# Mutating a minibinder against a bacterial acyl-CoA thioesterase

Target, a bacterial acyl-CoA thioesterase: MDKQGCYRHLIRVPYAHVDQMKFVYYANYLVYFEMARTGMLRDSGTPYSVLEERGVLLPVMAAHCEYRQPAHYEDLLAVDVDFPPFKGVRFRLNYKVWRVESGTDPQPADEDLLVEGYTEHVCMSPGGKVLRPDPAFVQLVRH

Starting minibinder: METTVRRFTYRGALVEVRIERRDGTYRVEVRKRYRGVVITMVERLPRATRAEAEAAARTLVEHIFR

The two are predicted to dock like this:
Amino acid sequence: MDKQGCYRHLIRVPYAHVDQMKFVYYANYLVYFEMARTGMLRDSGTPYSVLEERGVLLPVMAAHCEYRQPAHYEDLLAVDVDFPPFKGVRFRLNYKVWRVESGTDPQPADEDLLVEGYTEHVCMSPGGKVLRPDPAFVQLVRH
Amino acid sequence: METTVRRFTYRGALVEVRIERRDGTYRVEVRKRYRGVVITMVERLPRATRAEAEAAARTLVEHIFR
């Protein structure tokens, strides 16, 4: 979490997240993405609940997941979030999900990259109006 | 290169299943559009046969609606 625009969230895969083939349900990776981006906000000092209190919602406008290798029960996953520079009101967060032995593993090998993808967002009022990107998000952009 | 595309409605969502043969293996993509949100899931694990690709597609459809 020392790099601006980079954040790592750790997840130990519980039995409830795997299907009968012992693989994590693909939809659960979208939940892992959400946990990582909300964790990034929380770590920065502005949890998503604070944004909601001031009328700022962060709907997901699009998501993309590329599944390279499955995760299994009891795997330790590192979900790395990258927030690149953007223009306008629509921004993208990039994610990589790694199988790791600990949260402090250096760059894992390519065969440990399980999933990569992105989500796209706007800041939106409860009434559906697109807002300028909130400073709490803009401050997290990687430089 | 061969590509098949199926489109259908399921549980209120528009679903597109794309299976592409490339370099002797098959790649599978499932896209779901629901209430203006687009979710795309791509199986990068290569499949050697169309039957394996069809099974992977069914799994992706199942998971995208979990």

All structures and binding effects here are model predictions, and experiments might show something different.

## Design 1: p.Val38Phe

As a result of p.Val38Phe, much predicted affinity was lost. Val38, in the binder's fourth strand, had made a backbone hydrogen bond with target Ala63. With phenylalanine, the complex could not be modelled reliably, perhaps because the ring was too bulky there. The starting design remained the incumbent.

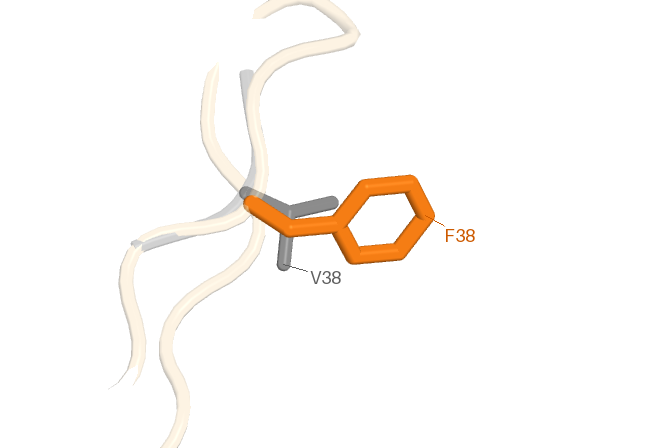
The p.Val38Phe variant is laid onto the earlier pose, with the old side chain gray, the new one orange and no target residue (blue in these close-ups) near enough to draw. Throughout, dashed lines are the polar contacts of just the one model drawn; the description keeps to bonds found in a majority of the models.

## Design 2: p.Val42Phe

In the model, p.Val42Phe seemed to hurt binding. Further along the same strand, Val42 had paired its backbone with target Cys65 and Tyr67 and rested against target Glu66. The variant found no dependable placement and was dropped. Valine's branched side chain favors strand geometry, which phenylalanine may have supported less well.

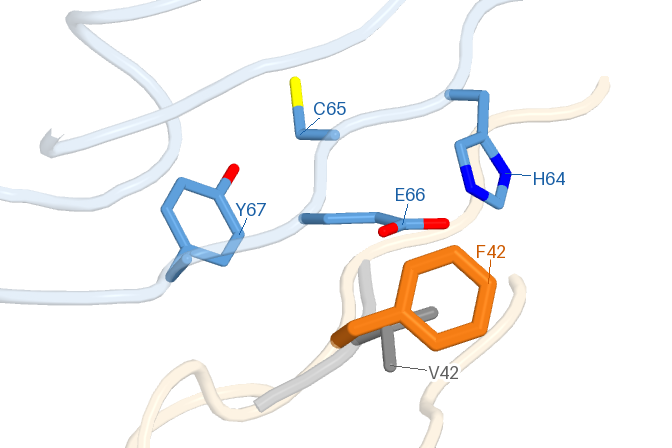
The p.Val42Phe variant is laid onto the earlier pose beside target His64, Cys65, Glu66 and Tyr67.

## Design 3: p.Val38Ile and p.Glu43Lys

Together, p.Val38Ile and p.Glu43Lys brought a large increase in predicted binding. Binder Ile38 kept the backbone bond to target Ala63 and added one to Met61. Binder Lys43 hydrogen-bonded to target Tyr26, as glutamate had, and also lay against it. Binder Thr59 reached Tyr26 too, while binder Ile39 and Met41 lost touch with target Leu30 and Ala27, respectively.

Longer strand pairing and fuller coverage of the tyrosine could both have helped, so neither mutation could take the credit alone. This design became the incumbent.

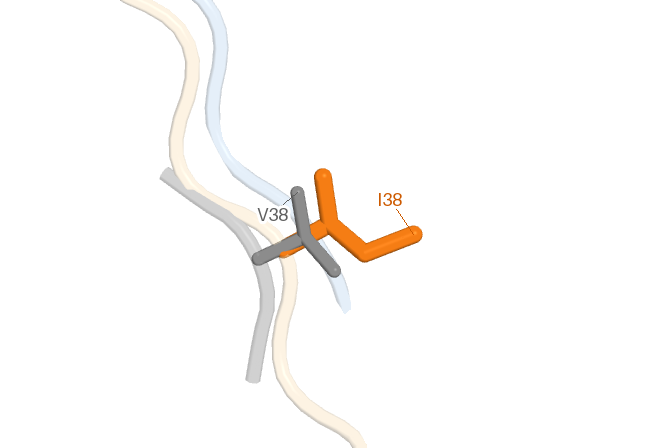
The p.Val38Ile site is shown, with no target residue close enough to draw.

## Design 4: p.Leu60Met

The p.Leu60Met variant's modelled grip was looser than the incumbent's. Leu60, in the binder's helix, had touched both Tyr26 and Tyr67 of the target, whereas methionine touched only Tyr26. Binder Ile39 regained target Leu30, but binder Thr59 left Tyr26. Leucine's forked tip apparently spanned the two rings better than a flexible, unbranched chain, and it was retained.

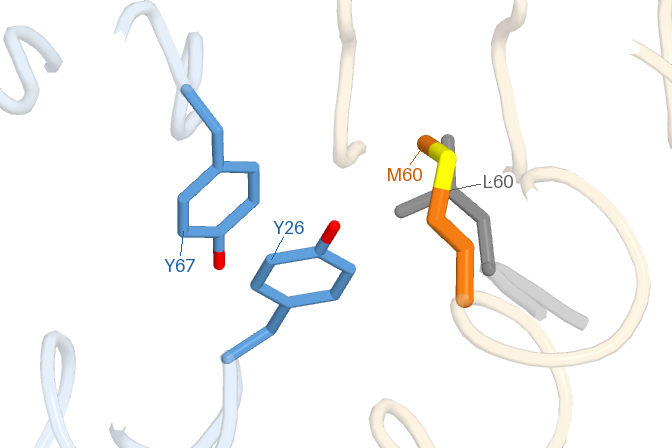
The p.Leu60Met site is shown with target Tyr26 and Tyr67.

## Design 5: p.Val42Thr

With p.Val42Thr, computed affinity was lost. Binder Thr42 preserved valine's contacts with target Cys65, Glu66 and Tyr67 and added a hydrogen bond to target His64, so the contacts alone did not explain the decline. A hydroxyl must give up water to enter an interface, and the new bond may not have repaid that cost. Valine stayed.

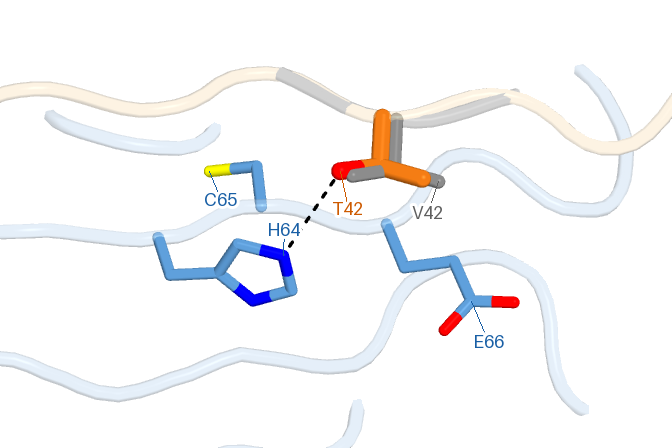
The p.Val42Thr site is shown with target His64, Cys65 and Glu66.

## Design 6: p.Leu60Gly

The p.Leu60Gly mutation appeared to hurt predicted binding badly. Where binder Leu60 had met target Tyr26 and Tyr67, glycine only grazed Tyr26, and binder Thr59 lost that ring as well. Removing the side chain probably left a hydrophobic gap and may have loosened the helix. The incumbent stood.

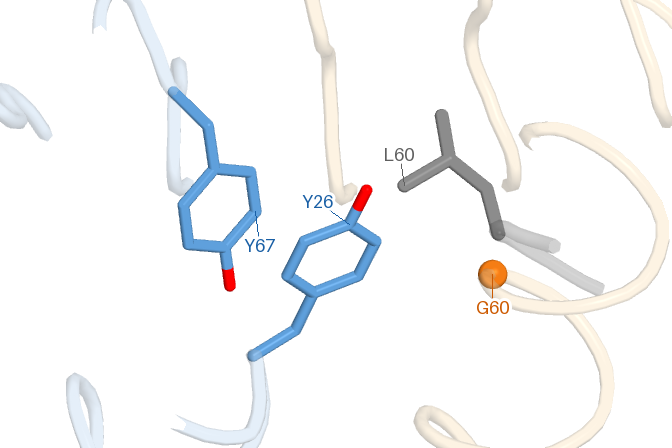
The p.Leu60Gly site is shown with target Tyr26 and Tyr67.

## Design 7: p.Val42Asp

For p.Val42Asp, the computed change in binding was a large decrease. Like threonine, binder Asp42 kept the strand pairing and hydrogen-bonded to target His64, but it also put a negative charge beside target Glu66. Repulsion, along with aspartate's poor fit to strands, plausibly explained the steeper loss. The mutation was discarded.

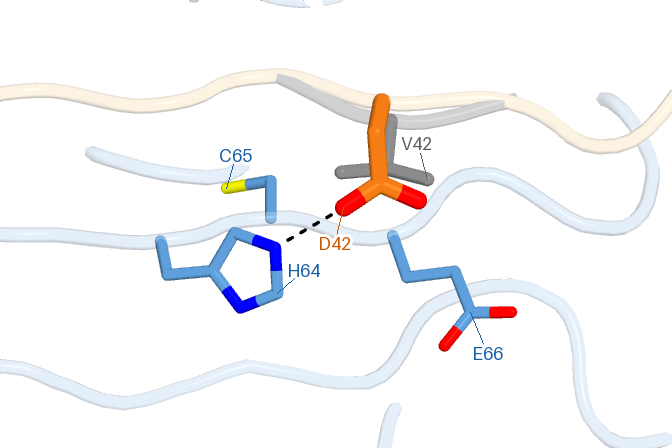
The p.Val42Asp site is shown with target His64, Cys65 and Glu66.

## Design 8: p.Leu60Ala and p.His63Glu

The variant carrying p.Leu60Ala and p.His63Glu was predicted to hold the target more loosely. Binder Ala60 made no lasting contact. In the same helix, His63 had touched target Tyr25 and Tyr26 and hydrogen-bonded to the Tyr26 backbone, while Glu63 merely leaned on Tyr26.

Binder Lys43 and Arg44 gained contacts with target Tyr67, but Lys43 lost its hydrogen bond to Tyr26 and binder Thr59 drew away from that ring. The pair was rejected, with the share of each mutation unresolved.

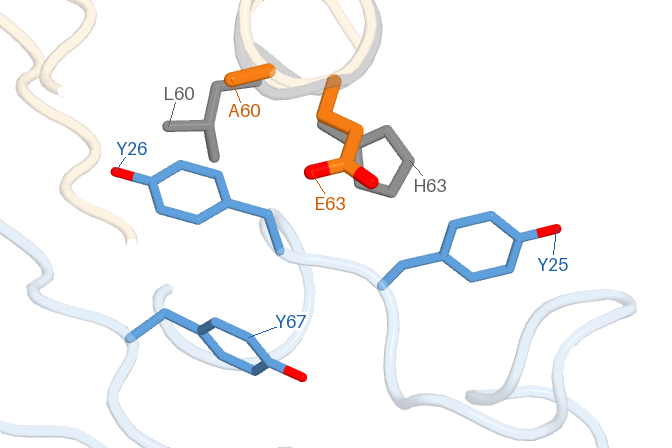
The p.Leu60Ala and p.His63Glu sites are shown with target Tyr25, Tyr26 and Tyr67.

## Design 9: p.Val37Phe and p.His63Leu

Following p.Val37Phe and p.His63Leu, predicted affinity fell sharply. Val37, on the binder's fourth strand, had only brushed target Val60 and Met61, while binder His63 had engaged target Tyr25 and Tyr26. Leucine's side chain cannot hydrogen-bond, but with no trustworthy model of the complex, the loss could not be assigned to either change. Neither was kept.

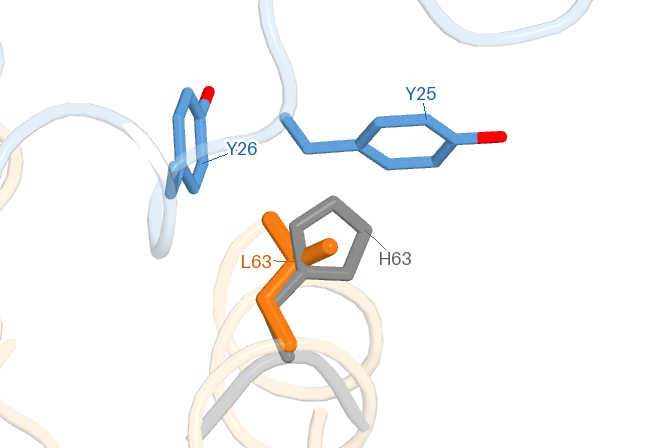
The p.His63Leu site is shown with target Tyr25 and Tyr26.

## Design 10: p.Thr40Ile

The p.Thr40Ile mutation seemed not to matter for predicted binding. Like threonine, binder Ile40 paired its backbone with target Ala63 and Cys65 and lay against His64, which binder Val42 now also touched. Both side chains branch at the beta carbon and suit strands, so the hydroxyl appeared dispensable. The incumbent kept Thr40.

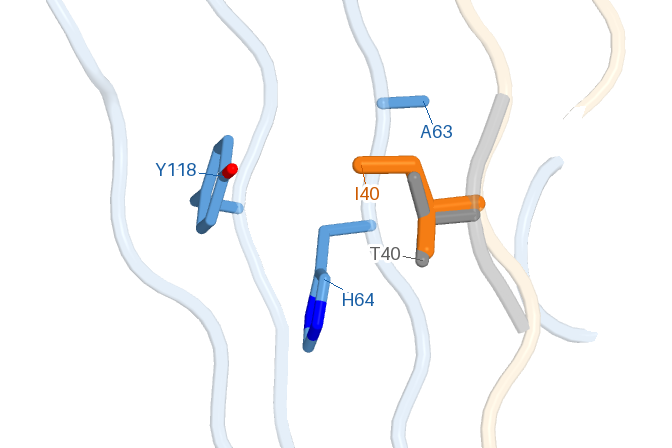
The p.Thr40Ile site is shown with target Ala63, His64 and Tyr118.

## Design 11: p.Lys43Trp and p.Arg66Tyr

Combining p.Lys43Trp and p.Arg66Tyr gave a large decrease in modelled binding. The binder adopted a different pose, in which Trp43 gave up lysine's hydrogen bond to target Tyr26 and spread across Tyr26, Ala27, Leu30, Cys65 and Tyr67. In the binder's terminal loop, Arg66 had rested on target Tyr25, but Tyr66 found no consistent partner. Broad contact by one residue did not ensure a better interface, and both mutations were dropped.

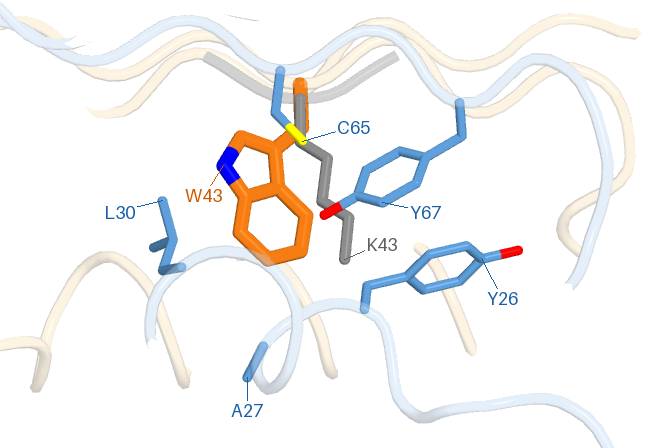
The p.Lys43Trp site is shown with the old binder laid onto the new pose, beside target Tyr26, Ala27, Leu30, Cys65 and Tyr67.

## Design 12: p.Met41Phe

The p.Met41Phe variant's predicted grip was tighter than before. In the incumbent, Met41 on the binder's fourth strand had touched only target Tyr67. Phenylalanine kept that contact and reached target Tyr26, Ala27, Leu30 and Cys65. Its rigid ring probably filled this largely hydrophobic patch better, and it reached the patch without the change of pose seen in design 11. This design became the incumbent.

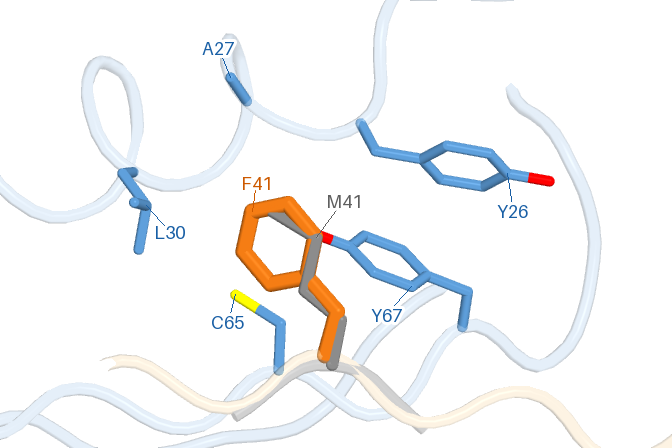
The p.Met41Phe site is shown with target Tyr26, Ala27, Leu30, Cys65 and Tyr67.

## Design 13: p.Arg44Lys and p.Arg66Leu

As a result of p.Arg44Lys and p.Arg66Leu, a great deal of computed affinity was lost. Binder Lys44 preserved arginine's salt bridge with target Glu66. Binder Leu66 kept target Tyr25 and added Ala27, and binder His63 gained hydrogen bonds to target Asp19 and Ala27.

However, binder Ile38 lost its backbone bond to target Met61, and binder Phe41 left target Tyr26 and Ala27. Those losses may have outweighed the gains, and the pair was not adopted.

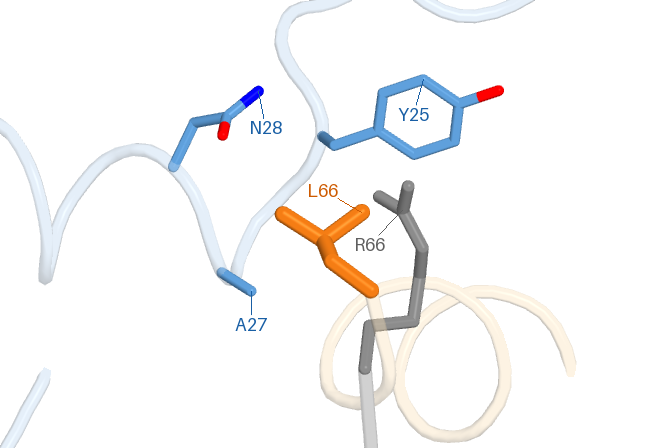
The p.Arg66Leu site is shown with target Tyr25, Ala27 and Asn28.

## Design 14: p.Arg33Thr

In the model, p.Arg33Thr seemed to make little difference to binding. Position 33 lay in the binder's third strand, where neither arginine nor threonine kept any regular contact with the target, which probably explained the tolerance. The incumbent was unchanged.

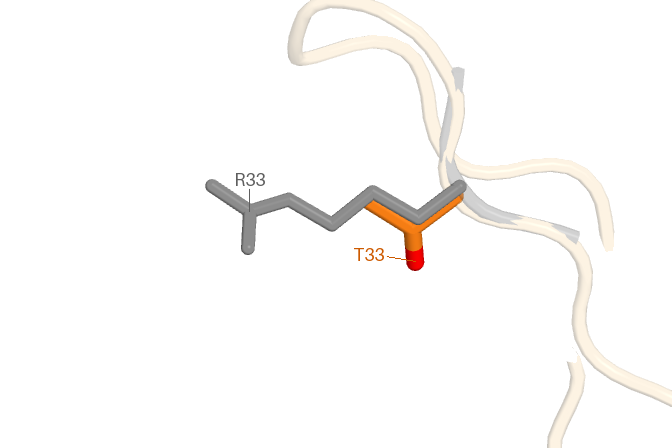
The p.Arg33Thr site is shown, with no target residue close enough to draw.

## Design 15: p.Leu60Tyr

For p.Leu60Tyr, predicted binding decreased steeply. Binder Leu60 had nestled against target Tyr26 and Tyr67, but with tyrosine no convincing complex emerged. A large ring with a polar tip may not have fitted the space, so leucine stayed.

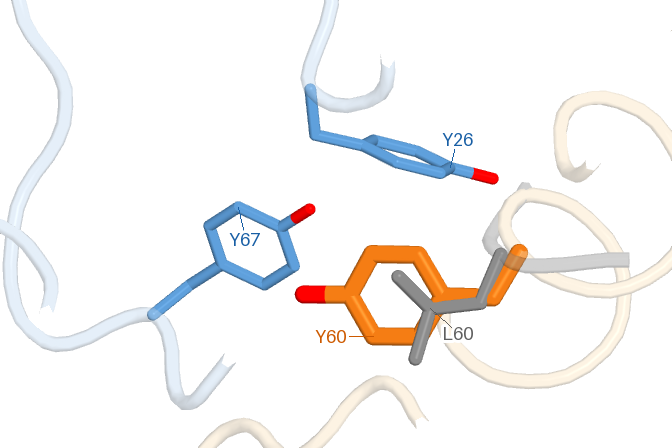
The p.Leu60Tyr site is shown with target Tyr26 and Tyr67.

## Design 16: p.Leu60Ile

The p.Leu60Ile variant had a weaker modelled hold on the target. Unlike leucine, binder Ile60 touched target Tyr26 but missed Tyr67. Binder His63 gained a hydrogen bond to target Asp19, while binder Ile38 lost target Met61 and binder Phe41 lost target Tyr26 and Ala27. Since isoleucine matches leucine in size, the position of the branch seemed to matter. The mutation was rejected.

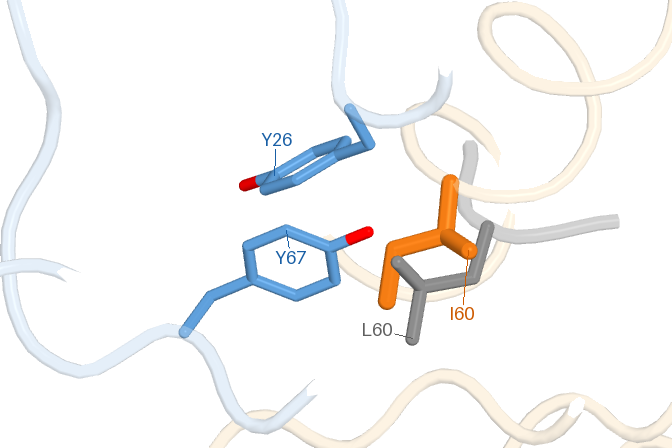
The p.Leu60Ile site is shown with target Tyr26 and Tyr67.

## Design 17: p.Lys43Val and p.His63Val

With p.Lys43Val and p.His63Val, predicted affinity dropped heavily. Both original binder residues had hydrogen-bonded to target Tyr26. Now the pose shifted, with binder Val43 against target Tyr67 and binder Val63 just skimming target Ala27 and Leu30. Binder Arg44 gained a backbone bond to Tyr67, but binder Phe41 lost target Tyr26, Ala27 and Cys65. The short, nonpolar pair apparently could not anchor the binder at Tyr26, and neither was kept.

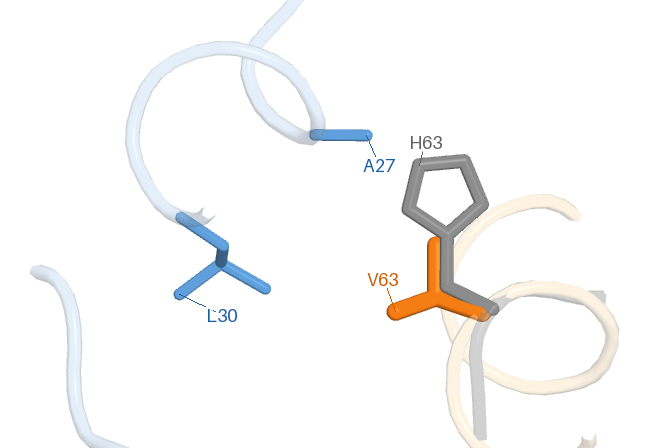
The p.His63Val site is shown with the old binder laid onto the new pose, beside target Ala27 and Leu30.

## Design 18: p.Arg66Leu

On its own, p.Arg66Leu seemed to hurt computed binding severely. Binder Leu66 again added target Ala27 to arginine's contact with Tyr25, and again binder Ile38 lost target Met61 while binder Phe41 lost target Tyr26 and Ala27. This mutation was therefore enough to produce a loss like that of design 13. Arginine, which stayed, may have helped seat the binder through its length or charge.

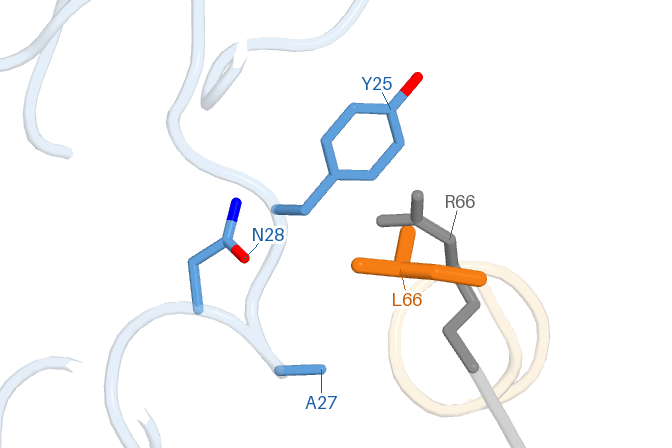
The p.Arg66Leu site is shown with target Tyr25, Ala27 and Asn28.

## Design 19: p.His63Glu

For p.His63Glu alone, the predicted change in binding was an increase. Binder Glu63 kept histidine's contacts with target Tyr25 and Tyr26 and extended its hydrogen bonding to the backbone of Ala27. Binder Arg66 also reached Ala27, though binder Phe41 lost Tyr26.

A carboxylate can accept hydrogen bonds from backbone amides at the start of a helix, a plausible role here. The same mutation had not made those bonds in design 8, which lacked Leu60 and Phe41, so the benefit probably depended on the surrounding packing. This design became the incumbent.

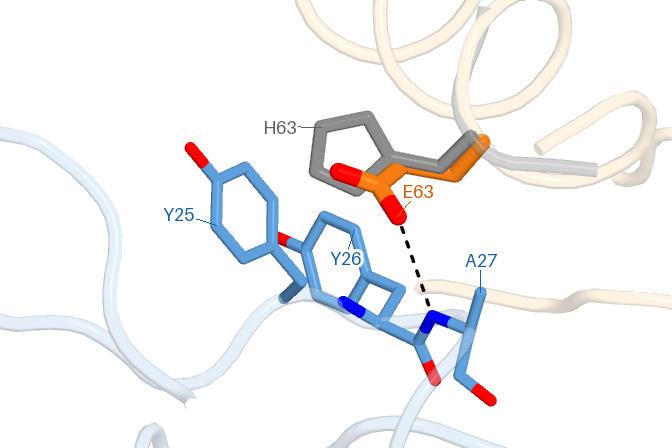
The p.His63Glu site is shown with target Tyr25, Tyr26 and Ala27.

## The final design

Design 19 was the best overall, with a confidently modelled interface and far better predicted binding than the start. It carried p.Val38Ile, p.Met41Phe, p.Glu43Lys and p.His63Glu.

Final sequence: METTVRRFTYRGALVEVRIERRDGTYRVEVRKRYRGVIITFVKRLPRATRAEAEAAARTLVEEIFR

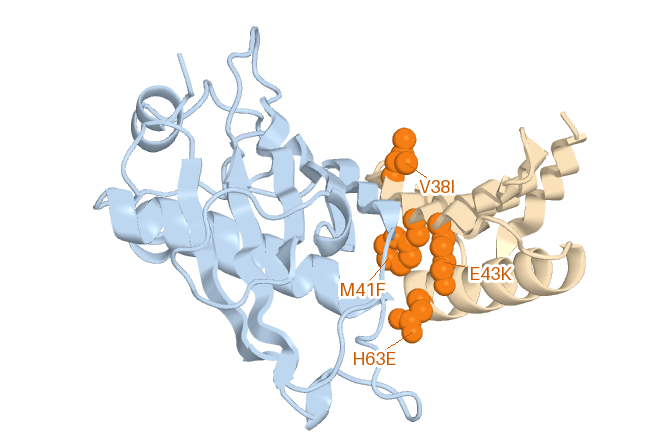
The whole final complex is shown with the target pale blue, the binder pale orange and the side chains that differ from the start as orange spheres.

## What the predictions favored

The predictions favored a binder strand paired with the target's strand from Met61 to Tyr67. Beta-branched side chains suited its hydrogen-bonding positions: isoleucine at 38, threonine or isoleucine at 40, and valine at 42. On the same strand, phenylalanine at 41 covered target Leu30, Cys65 and Tyr67, and a positive charge at 44 met target Glu66.

Around the target's tyrosines, the preferred binder residues were leucine at 60, spanning Tyr26 and Tyr67, and glutamate at 63, bonding to the backbone of Tyr26 and Ala27 when Leu60 and Phe41 were present. Arginine at 66 lay against Tyr25 and Ala27. Lysine at 43 engaged Tyr26, though its benefit was never separated from that of Ile38.

The binder changes to avoid were phenylalanine at 38 or 42, polar and especially acidic side chains at 42, leucine at 66, and smaller, bulkier or differently shaped side chains at 60. New local contacts were poor guides when they came at the cost of the strand pairing or the overall pose.